# Interface replacements in a minibinder against a Bacillaceae FMN reductase-like protein

## The starting design

The starting design is a 63-residue minibinder that rests its first and third helices against an NADPH-dependent FMN reductase-like domain-containing protein from Bacillaceae. Nothing here is measured: all structures and all effects on binding are a model's predictions.

Target sequence: MMNQRLKIAAVCGSLRKDSFNKKLLQAIEEEAKDQWEMTFMEIGTLPLFNEDLEKEGDPEEVVAFRDQLREADGVLIITPEYNSGIPGGLKNALDWASRPPRKAVLNGMPAAVAGATPGSGGTGLSQMQLRQTLVAMNVNVMSAPKVLVGEVHKKINHETMKLEDERTLTHLQGFIHGFTEFVELYKGKGS

Starting binder sequence: GDDDDDDFDFDDFDDLLDAIAKMAESGNKSKAKKIIQRALKDPDGFSDSEKRMLKMFYQYYFQ

A model of the two together, with the target as the first chain:
């Protein structure tokens, strides 16, 4: 039976159209096209989290963002590493998603994290910060395999501007397989 | 200075990018930024794809 693909909501911490982390996301989407139906989440339009705005009624952009997350079987979060941490816009999106506390949309949600950088660290530090935040939100974050793409400029084909490095793509296939099984496990729990 | 620099040779473009990343991450961001800006202003020094890669580096480190 071909096949209900899993619904994966993808959140990219990079707001620019032509960023390294958008190239990573595009490579994951291509490698996962038979397994996942991906929805790309817009976070750049979210206002900064503010309890006064919450008291006035949630902004429409926040409601739409939460509704899209609620429909997902799993969430993939792709992050750069800015000052050893995640971008402010990504943290802001998670803060909105953590509200209201009793009905937070990501509570119990299976998630995975990945990132790319021109440096050698592969976004390891920002991923540590992100995992800490997601655990505090009661998100079920897959621990392995990890995707830390260092020296990403060497892994992009400069003529196509796509991430086409064969070893990296093989690792992404393993990641996709692992996350697919992880998401299926949580769907089987009936949560 | 002299504009005849191996850092702008097409055969060495990946070495240029490696040098930029190293400068930016070791705290010499001002020098890395100036190198990218100068390269992007040179109408004949880099291909369109190389300029696009330089812009992606700029955005990553300085935006």

Binder helix 1 runs past target His153, Lys154 and His158 and reaches the loop at Pro118 and Gly119. Helix 3 gathers Met53, Met56, Phe57 and Tyr60 around target Phe20, with polar contacts on either side. Each trial makes replacements in the best binder so far, called the parent.

## The polar ends of helix 3 and the face of helix 1

Trial 1 makes Ser49→Asn + Gln59→Asp. Ser49 hydrogen-bonds to the backbone of target His158, and Gln59 lies against target Arg16. The pair is predicted to improve binding and is carried forward. Asn49 bonds to the backbones of target His158 and Glu159 and, like binder Met53, now touches target Met161. Asp59 forms a salt bridge with target Arg16. Either the amide's longer reach or the new charge pair could account for the gain.

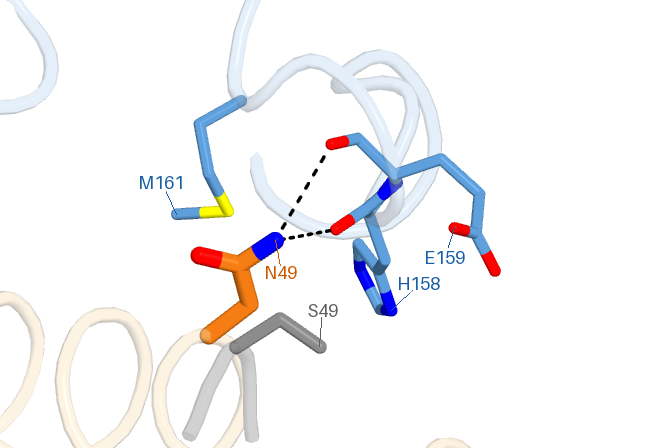
Ser49→Asn, with the old side chain in gray, the new one in orange, and target His158, Glu159 and Met161 in blue. Here and below, any dashes link polar atoms that lie close in one sampled model; the discussion ignores those that don't recur across predictions.

Trial 2 makes Asp12→Ser + Leu17→Val. Asp12 sits in a loop without a lasting target contact, while Leu17 leans on target His153. Predicted affinity is higher, and this variant becomes the parent. Val17 keeps the histidine contact, Ser12 stays free, and binder Tyr60 now reaches target Tyr82. These small differences do not clearly explain the gain.

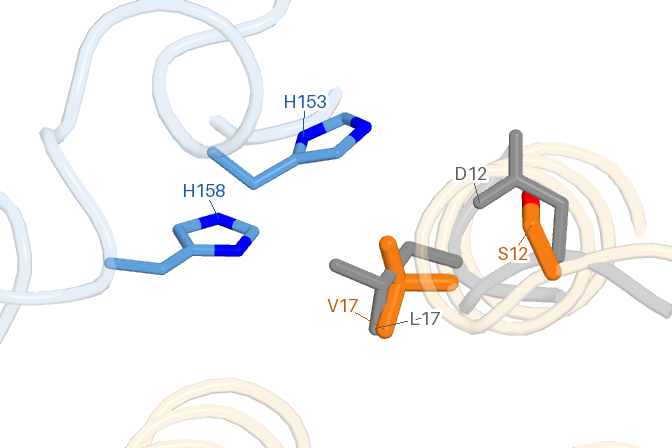
Asp12→Ser + Leu17→Val, shown with target His153 and His158.

Trial 3 makes Asp18→Gln + Asp59→Ser. Binder Asp18 hydrogen-bonds to target His153 and pairs with Lys154, while Asp59 pairs with target Arg16. The calculation disfavors the variant. Both new side chains only graze the target, so the loss of one or both polar anchors is a plausible cause.

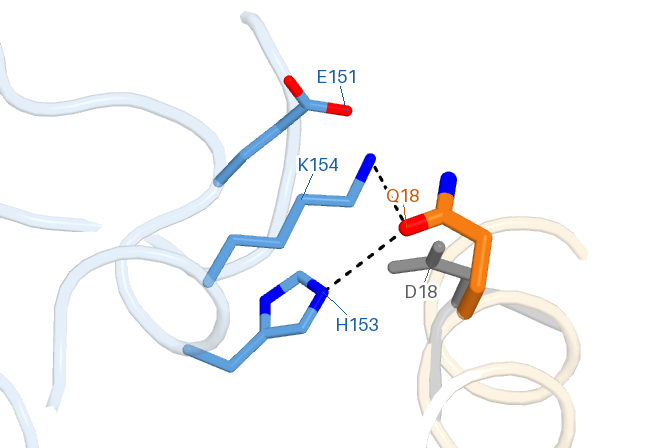
Binder Asp18→Gln beside target Glu151, His153 and Lys154.

Trial 4 makes Asp14→Tyr + Asp59→Gln. Asp14 only brushes target His158, and Asp59 holds the salt bridge to target Arg16. The combination is expected to reduce affinity. Tyr14 settles against the histidine, but Gln59 meets the arginine without a complementary charge, and binder Asp18 now lies near the like-charged target Glu151. The electrostatic costs may outweigh the added packing.

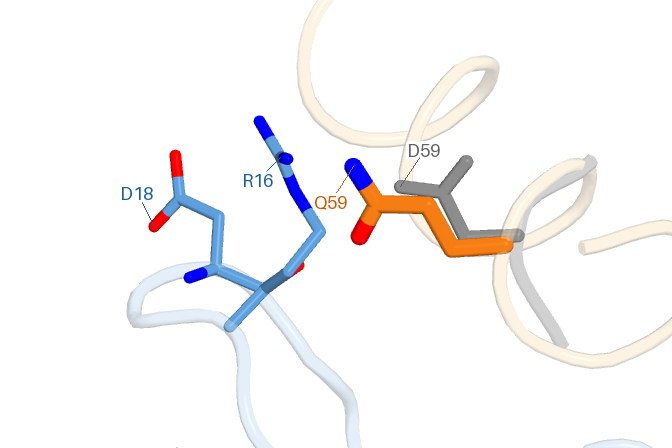
Asp59→Gln beside target Arg16 and Asp18.

## Helix 3 and the surface around target Phe20

Trial 5 makes Arg52→Phe + Met53→Ile. Arg52 forms a salt bridge with target Asp18 and touches Met161, though it lies near the positive Lys23. Met53 nestles among target Phe20, His153, Ile156, His158 and Met161. Predicted affinity is much lower. The variant cannot be placed reliably, so its contacts are unknown. Removing a charge pair while putting a branched side chain in place of flexible methionine may unseat the helix.

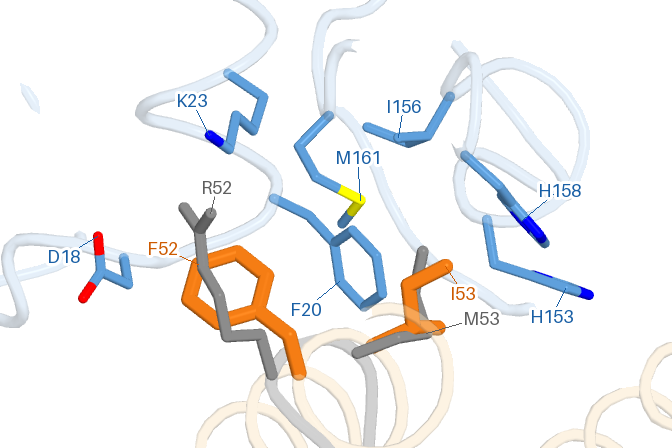
Arg52→Phe + Met53→Ile, shown with target Asp18, Phe20, Lys23, His153, Ile156, His158 and Met161.

Trial 6 makes Arg52→Asn + Tyr60→His. Arg52 pairs with target Asp18. Tyr60 fits among target Phe20, Pro80, Tyr82, Thr117 and Pro118, hydrogen-bonding to Thr117 and the Glu81 backbone. The pair is predicted to impair binding severely. Asn52 merely skims target Met161, and His60 retains only target Phe20 and Pro118. Both side chains are probably too short to reach their former polar partners.

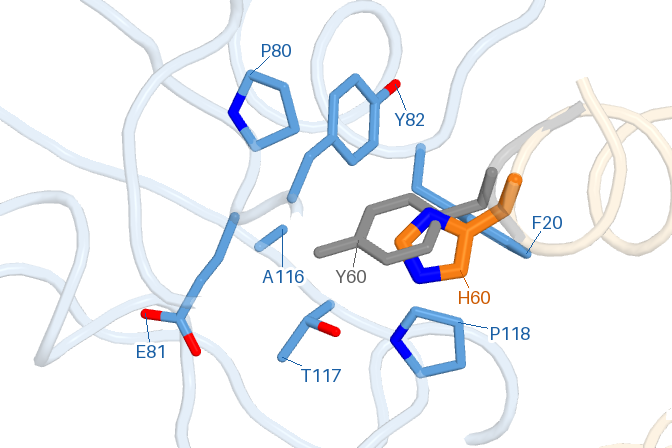
Tyr60→His among target residues including Phe20, Pro80, Glu81, Thr117 and Pro118.

Trial 7 makes Arg52→Trp + Gln63→Trp, changing the partner of target Asp18 and a terminal residue that lightly meets target Tyr82. This is expected to hurt considerably. Trp52 covers target Asp18, Lys23 and Met161, and Trp63 lies on target Tyr82 and Asn83. However, the salt bridge disappears, as does the bond from binder Asn49 to target Glu159. Aromatic bulk appears to be a poor substitute for these polar interactions.

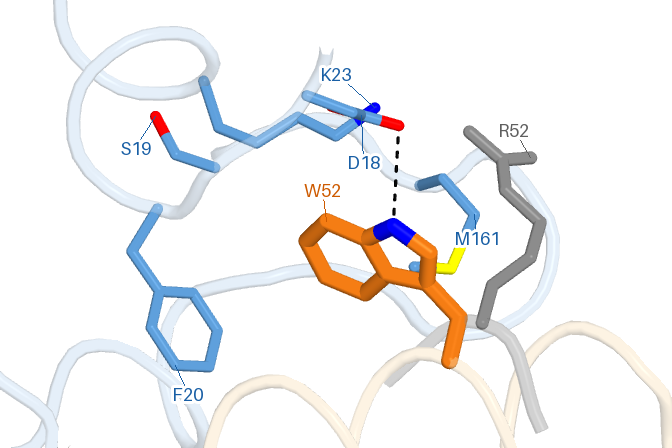
Arg52→Trp beside target Asp18, Ser19, Phe20, Lys23 and Met161.

Trial 8 makes Asn49→Arg + Met53→Ile. Asn49 bonds to the target backbone at His158 and Glu159, and Met53 spans the patch from target Phe20 to Met161. The variant is strongly disfavored by the calculation. Arg49 keeps only the bond to His158, while Ile53 loses target Phe20, His153 and Ile156. Isoleucine seems to fill this site poorly, although it is never tested alone.

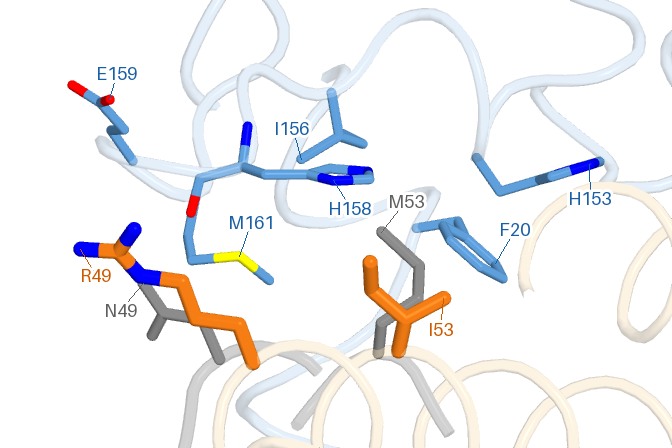
Asn49→Arg + Met53→Ile, shown with target Phe20, His153, Ile156, His158, Glu159 and Met161.

Trial 9 makes Arg52→His + Gln63→Arg, again altering the salt bridge to target Asp18 and the faint contact with target Tyr82. Predicted affinity is lower. His52 hydrogen-bonds to that aspartate and still touches target Met161, while Arg63 rests on the tyrosine. The hydrogen bond may partly stand in for the salt bridge, which would fit a smaller loss than in the other trials at position 52.

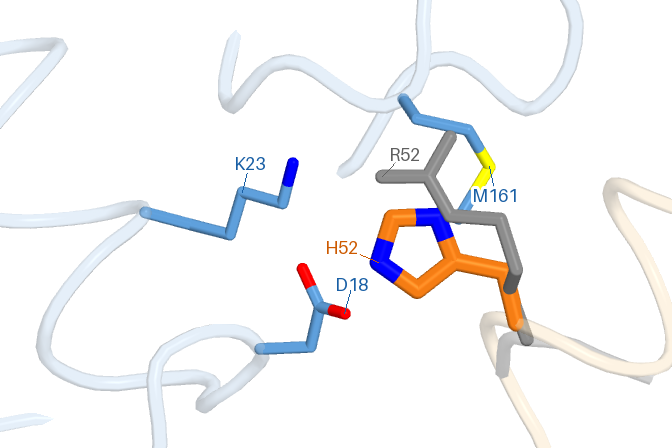
Arg52→His beside target Asp18, Lys23 and Met161.

## Both helices at target Pro118 and His153

Trial 10 makes Ala21→Ser + Phe57→Ile. Both original residues touch target Pro118, and Phe57 also meets target Phe20 and His153. The pair is expected to reduce affinity. Ser21 hardly reaches the proline and Ile57 leaves it, although binder Tyr61 gains a bond to the backbone of target Gly119. A polar serine may suit the proline ring less well than alanine, but the two effects cannot be separated.

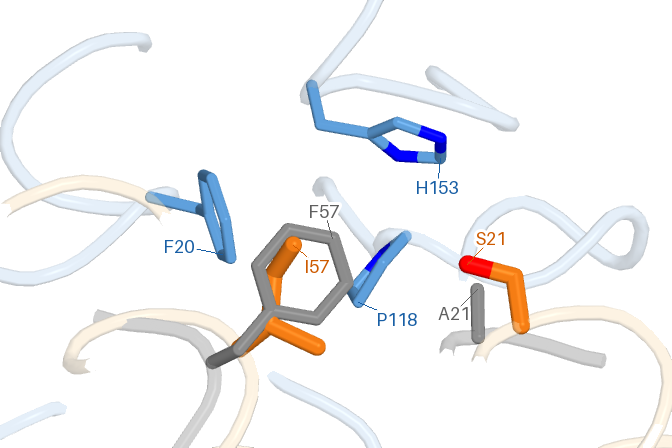
Ala21→Ser + Phe57→Ile, shown with target Phe20, Pro118 and His153.

Trial 11 makes Asp18→Ser + Phe57→Val. Binder Asp18 engages target His153 and Lys154, and Phe57 contacts target Phe20, Pro118 and His153. The change is expected to enhance affinity, and both replacements enter the parent. Ser18 gives up the salt bridge but hydrogen-bonds to target Glu151 and His153. Binder Asp14 now bonds to target His153 and His158, while Val57 keeps only target Phe20. The new network along helix 1 probably outweighs the contacts lost, which include binder Glu25 with target Gly119 and binder Asn49 with target Glu159.

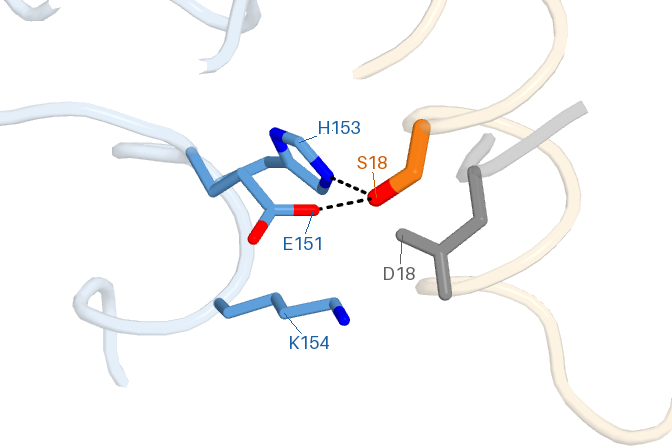
Binder Asp18→Ser beside target Glu151, His153 and Lys154.

Trial 12 makes Met53→Arg + Tyr60→Met. Met53 occupies the patch around target Phe20 and Ile156. Tyr60 lies against target Pro80 and Pro118, bonding to Thr117 and the backbones of Glu81 and Ala116. Predicted affinity falls sharply, and no dependable bound arrangement emerges. Likely reasons are a charge in a largely nonpolar site and the removal of tyrosine's ring and hydroxyl.

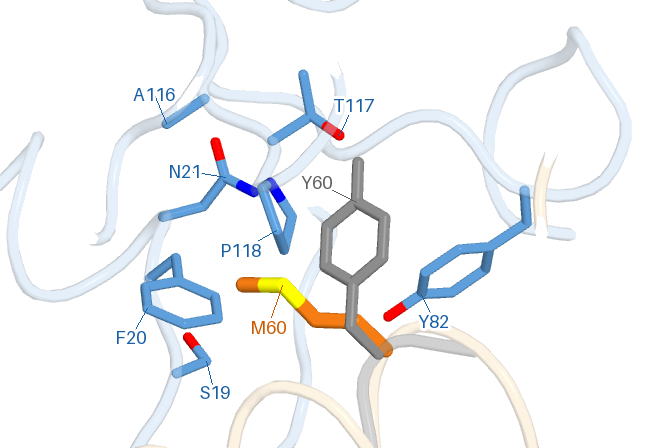
Tyr60→Met laid onto the parent's pose, with target residues including Phe20, Ala116, Thr117 and Pro118.

Trial 13 makes Phe13→Tyr + Asp15→Glu. Phe13 rests on target His158, and in this parent Asp15 forms a salt bridge with target Lys154. The replacements are predicted to impair binding. Tyr13 adds a contact with target His153, but Glu15 finds no stable partner, and binder Asp14 and Ser18 each lose a hydrogen bond. The polar network seems sensitive even to conservative changes nearby.

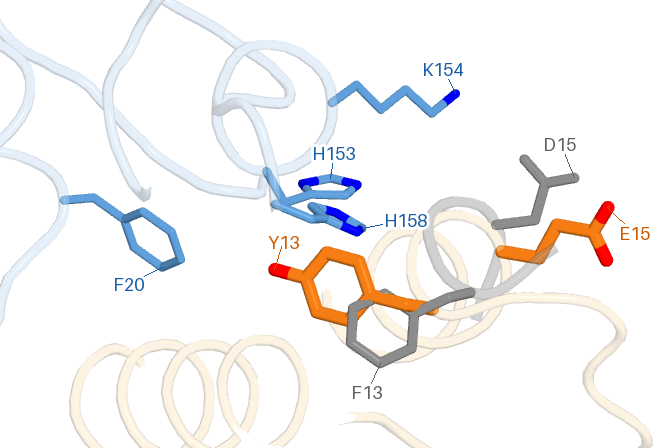
Phe13→Tyr + Asp15→Glu, shown with target Phe20, His153, Lys154 and His158.

Trial 14 makes Asp14→Asn + Met53→Leu. Asp14 bonds to target His153 through its backbone and also to His158. Met53 touches both histidines and their nonpolar neighbors. Predicted affinity is essentially unchanged, so the parent stays. Asn14 keeps the backbone bond, and Leu53 keeps every methionine contact except target His153. Unlike isoleucine, leucine still reaches target Phe20 and Ile156, which may be why it is tolerated.

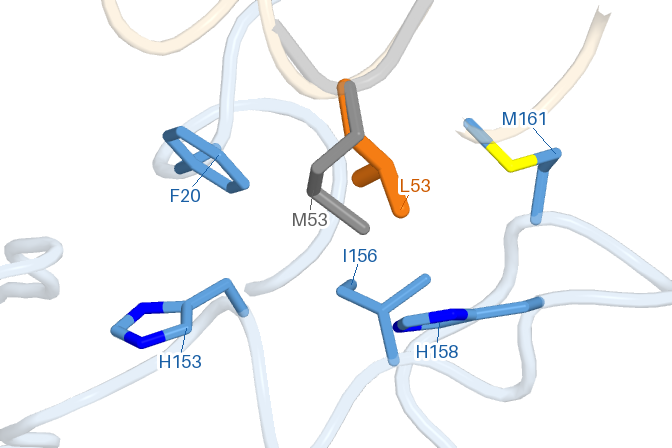
Met53→Leu among target Phe20, His153, Ile156, His158 and Met161.

Trial 15 makes Asp14→Asn + Ser47→Thr. Asp14 contacts target His153, Lys154 and His158, whereas the loop residue Ser47 has no persistent partner. The calculation shows no clear preference, and the parent is retained. Asn14 preserves both hydrogen bonds, and Thr47 stays off the interface. As in trial 14, binder Asp15 loses its salt bridge, suggesting that neither this bridge nor a charge at position 14 is essential.

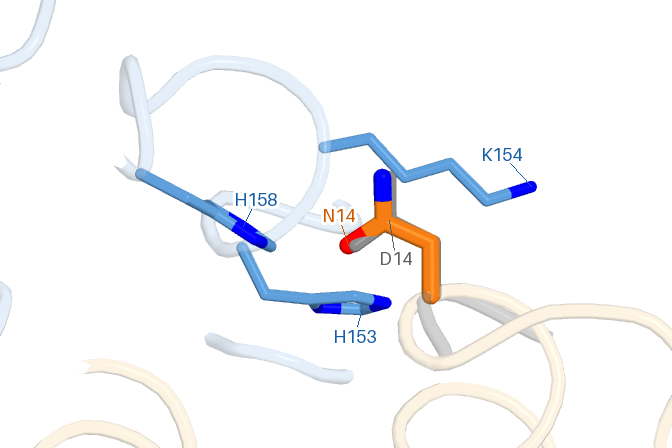
Asp14→Asn beside target His153, Lys154 and His158.

Trial 16 makes Ala21→Gln + Tyr60→Gln. Ala21 touches target Pro118, and Tyr60 bonds to target Glu81, Ala116 and Thr117. The pair is expected to reduce affinity greatly. Gln21 contacts target Pro118 and Gly119, but Gln60 retains only Pro118, and helix 1 loses several polar interactions. As with histidine and methionine at position 60, the probable cause is a failure to reproduce tyrosine's packing and hydrogen bonding together.

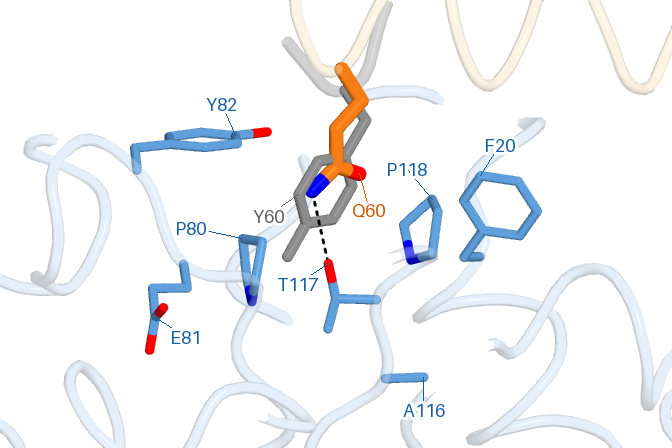
Tyr60→Gln among target residues including Pro80, Glu81, Ala116, Thr117 and Pro118.

## The whole interface

The best design is that of trial 11, whose predicted affinity is much higher than that of the starting design. It carries Asp12→Ser + Leu17→Val + Asp18→Ser + Ser49→Asn + Phe57→Val + Gln59→Asp.

Final binder sequence: GDDDDDDFDFDSFDDLVSAIAKMAESGNKSKAKKIIQRALKDPDGFSDNEKRMLKMVYDYYFQ

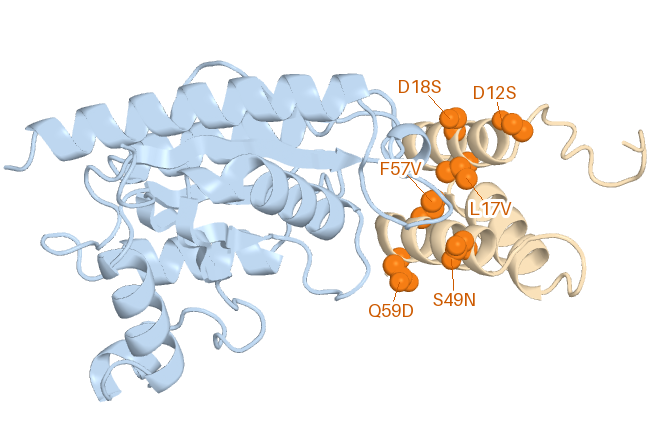
The final complex, with the target in pale blue, the binder in pale orange and the side chains that differ from the start as orange spheres.

Because replacements come in pairs, preferences at single positions are inferred. On binder helix 3, the predictions favor Tyr60 for packing and hydrogen bonding between the target's Pro80 and Pro118 loops, Arg52 opposite target Asp18, and methionine or leucine at 53 to reach target Phe20 and Ile156. Binder Met56 and Val57 add nonpolar cover for Phe20. Asn49 and Asp59 are favored together at the edges, although Asp59 touches target Arg16 without a salt bridge in the final model.

On binder helix 1, the predictions favor compact hydrogen-bonding residues facing target Glu151, His153 and His158: serine at 18 and aspartate or asparagine at 14, alongside the small nonpolar Val17 and Ala21. They disfavor variants that replace Tyr60 or Arg52, put isoleucine or arginine at 53, or gain aromatic contact at the expense of well-placed polar interactions.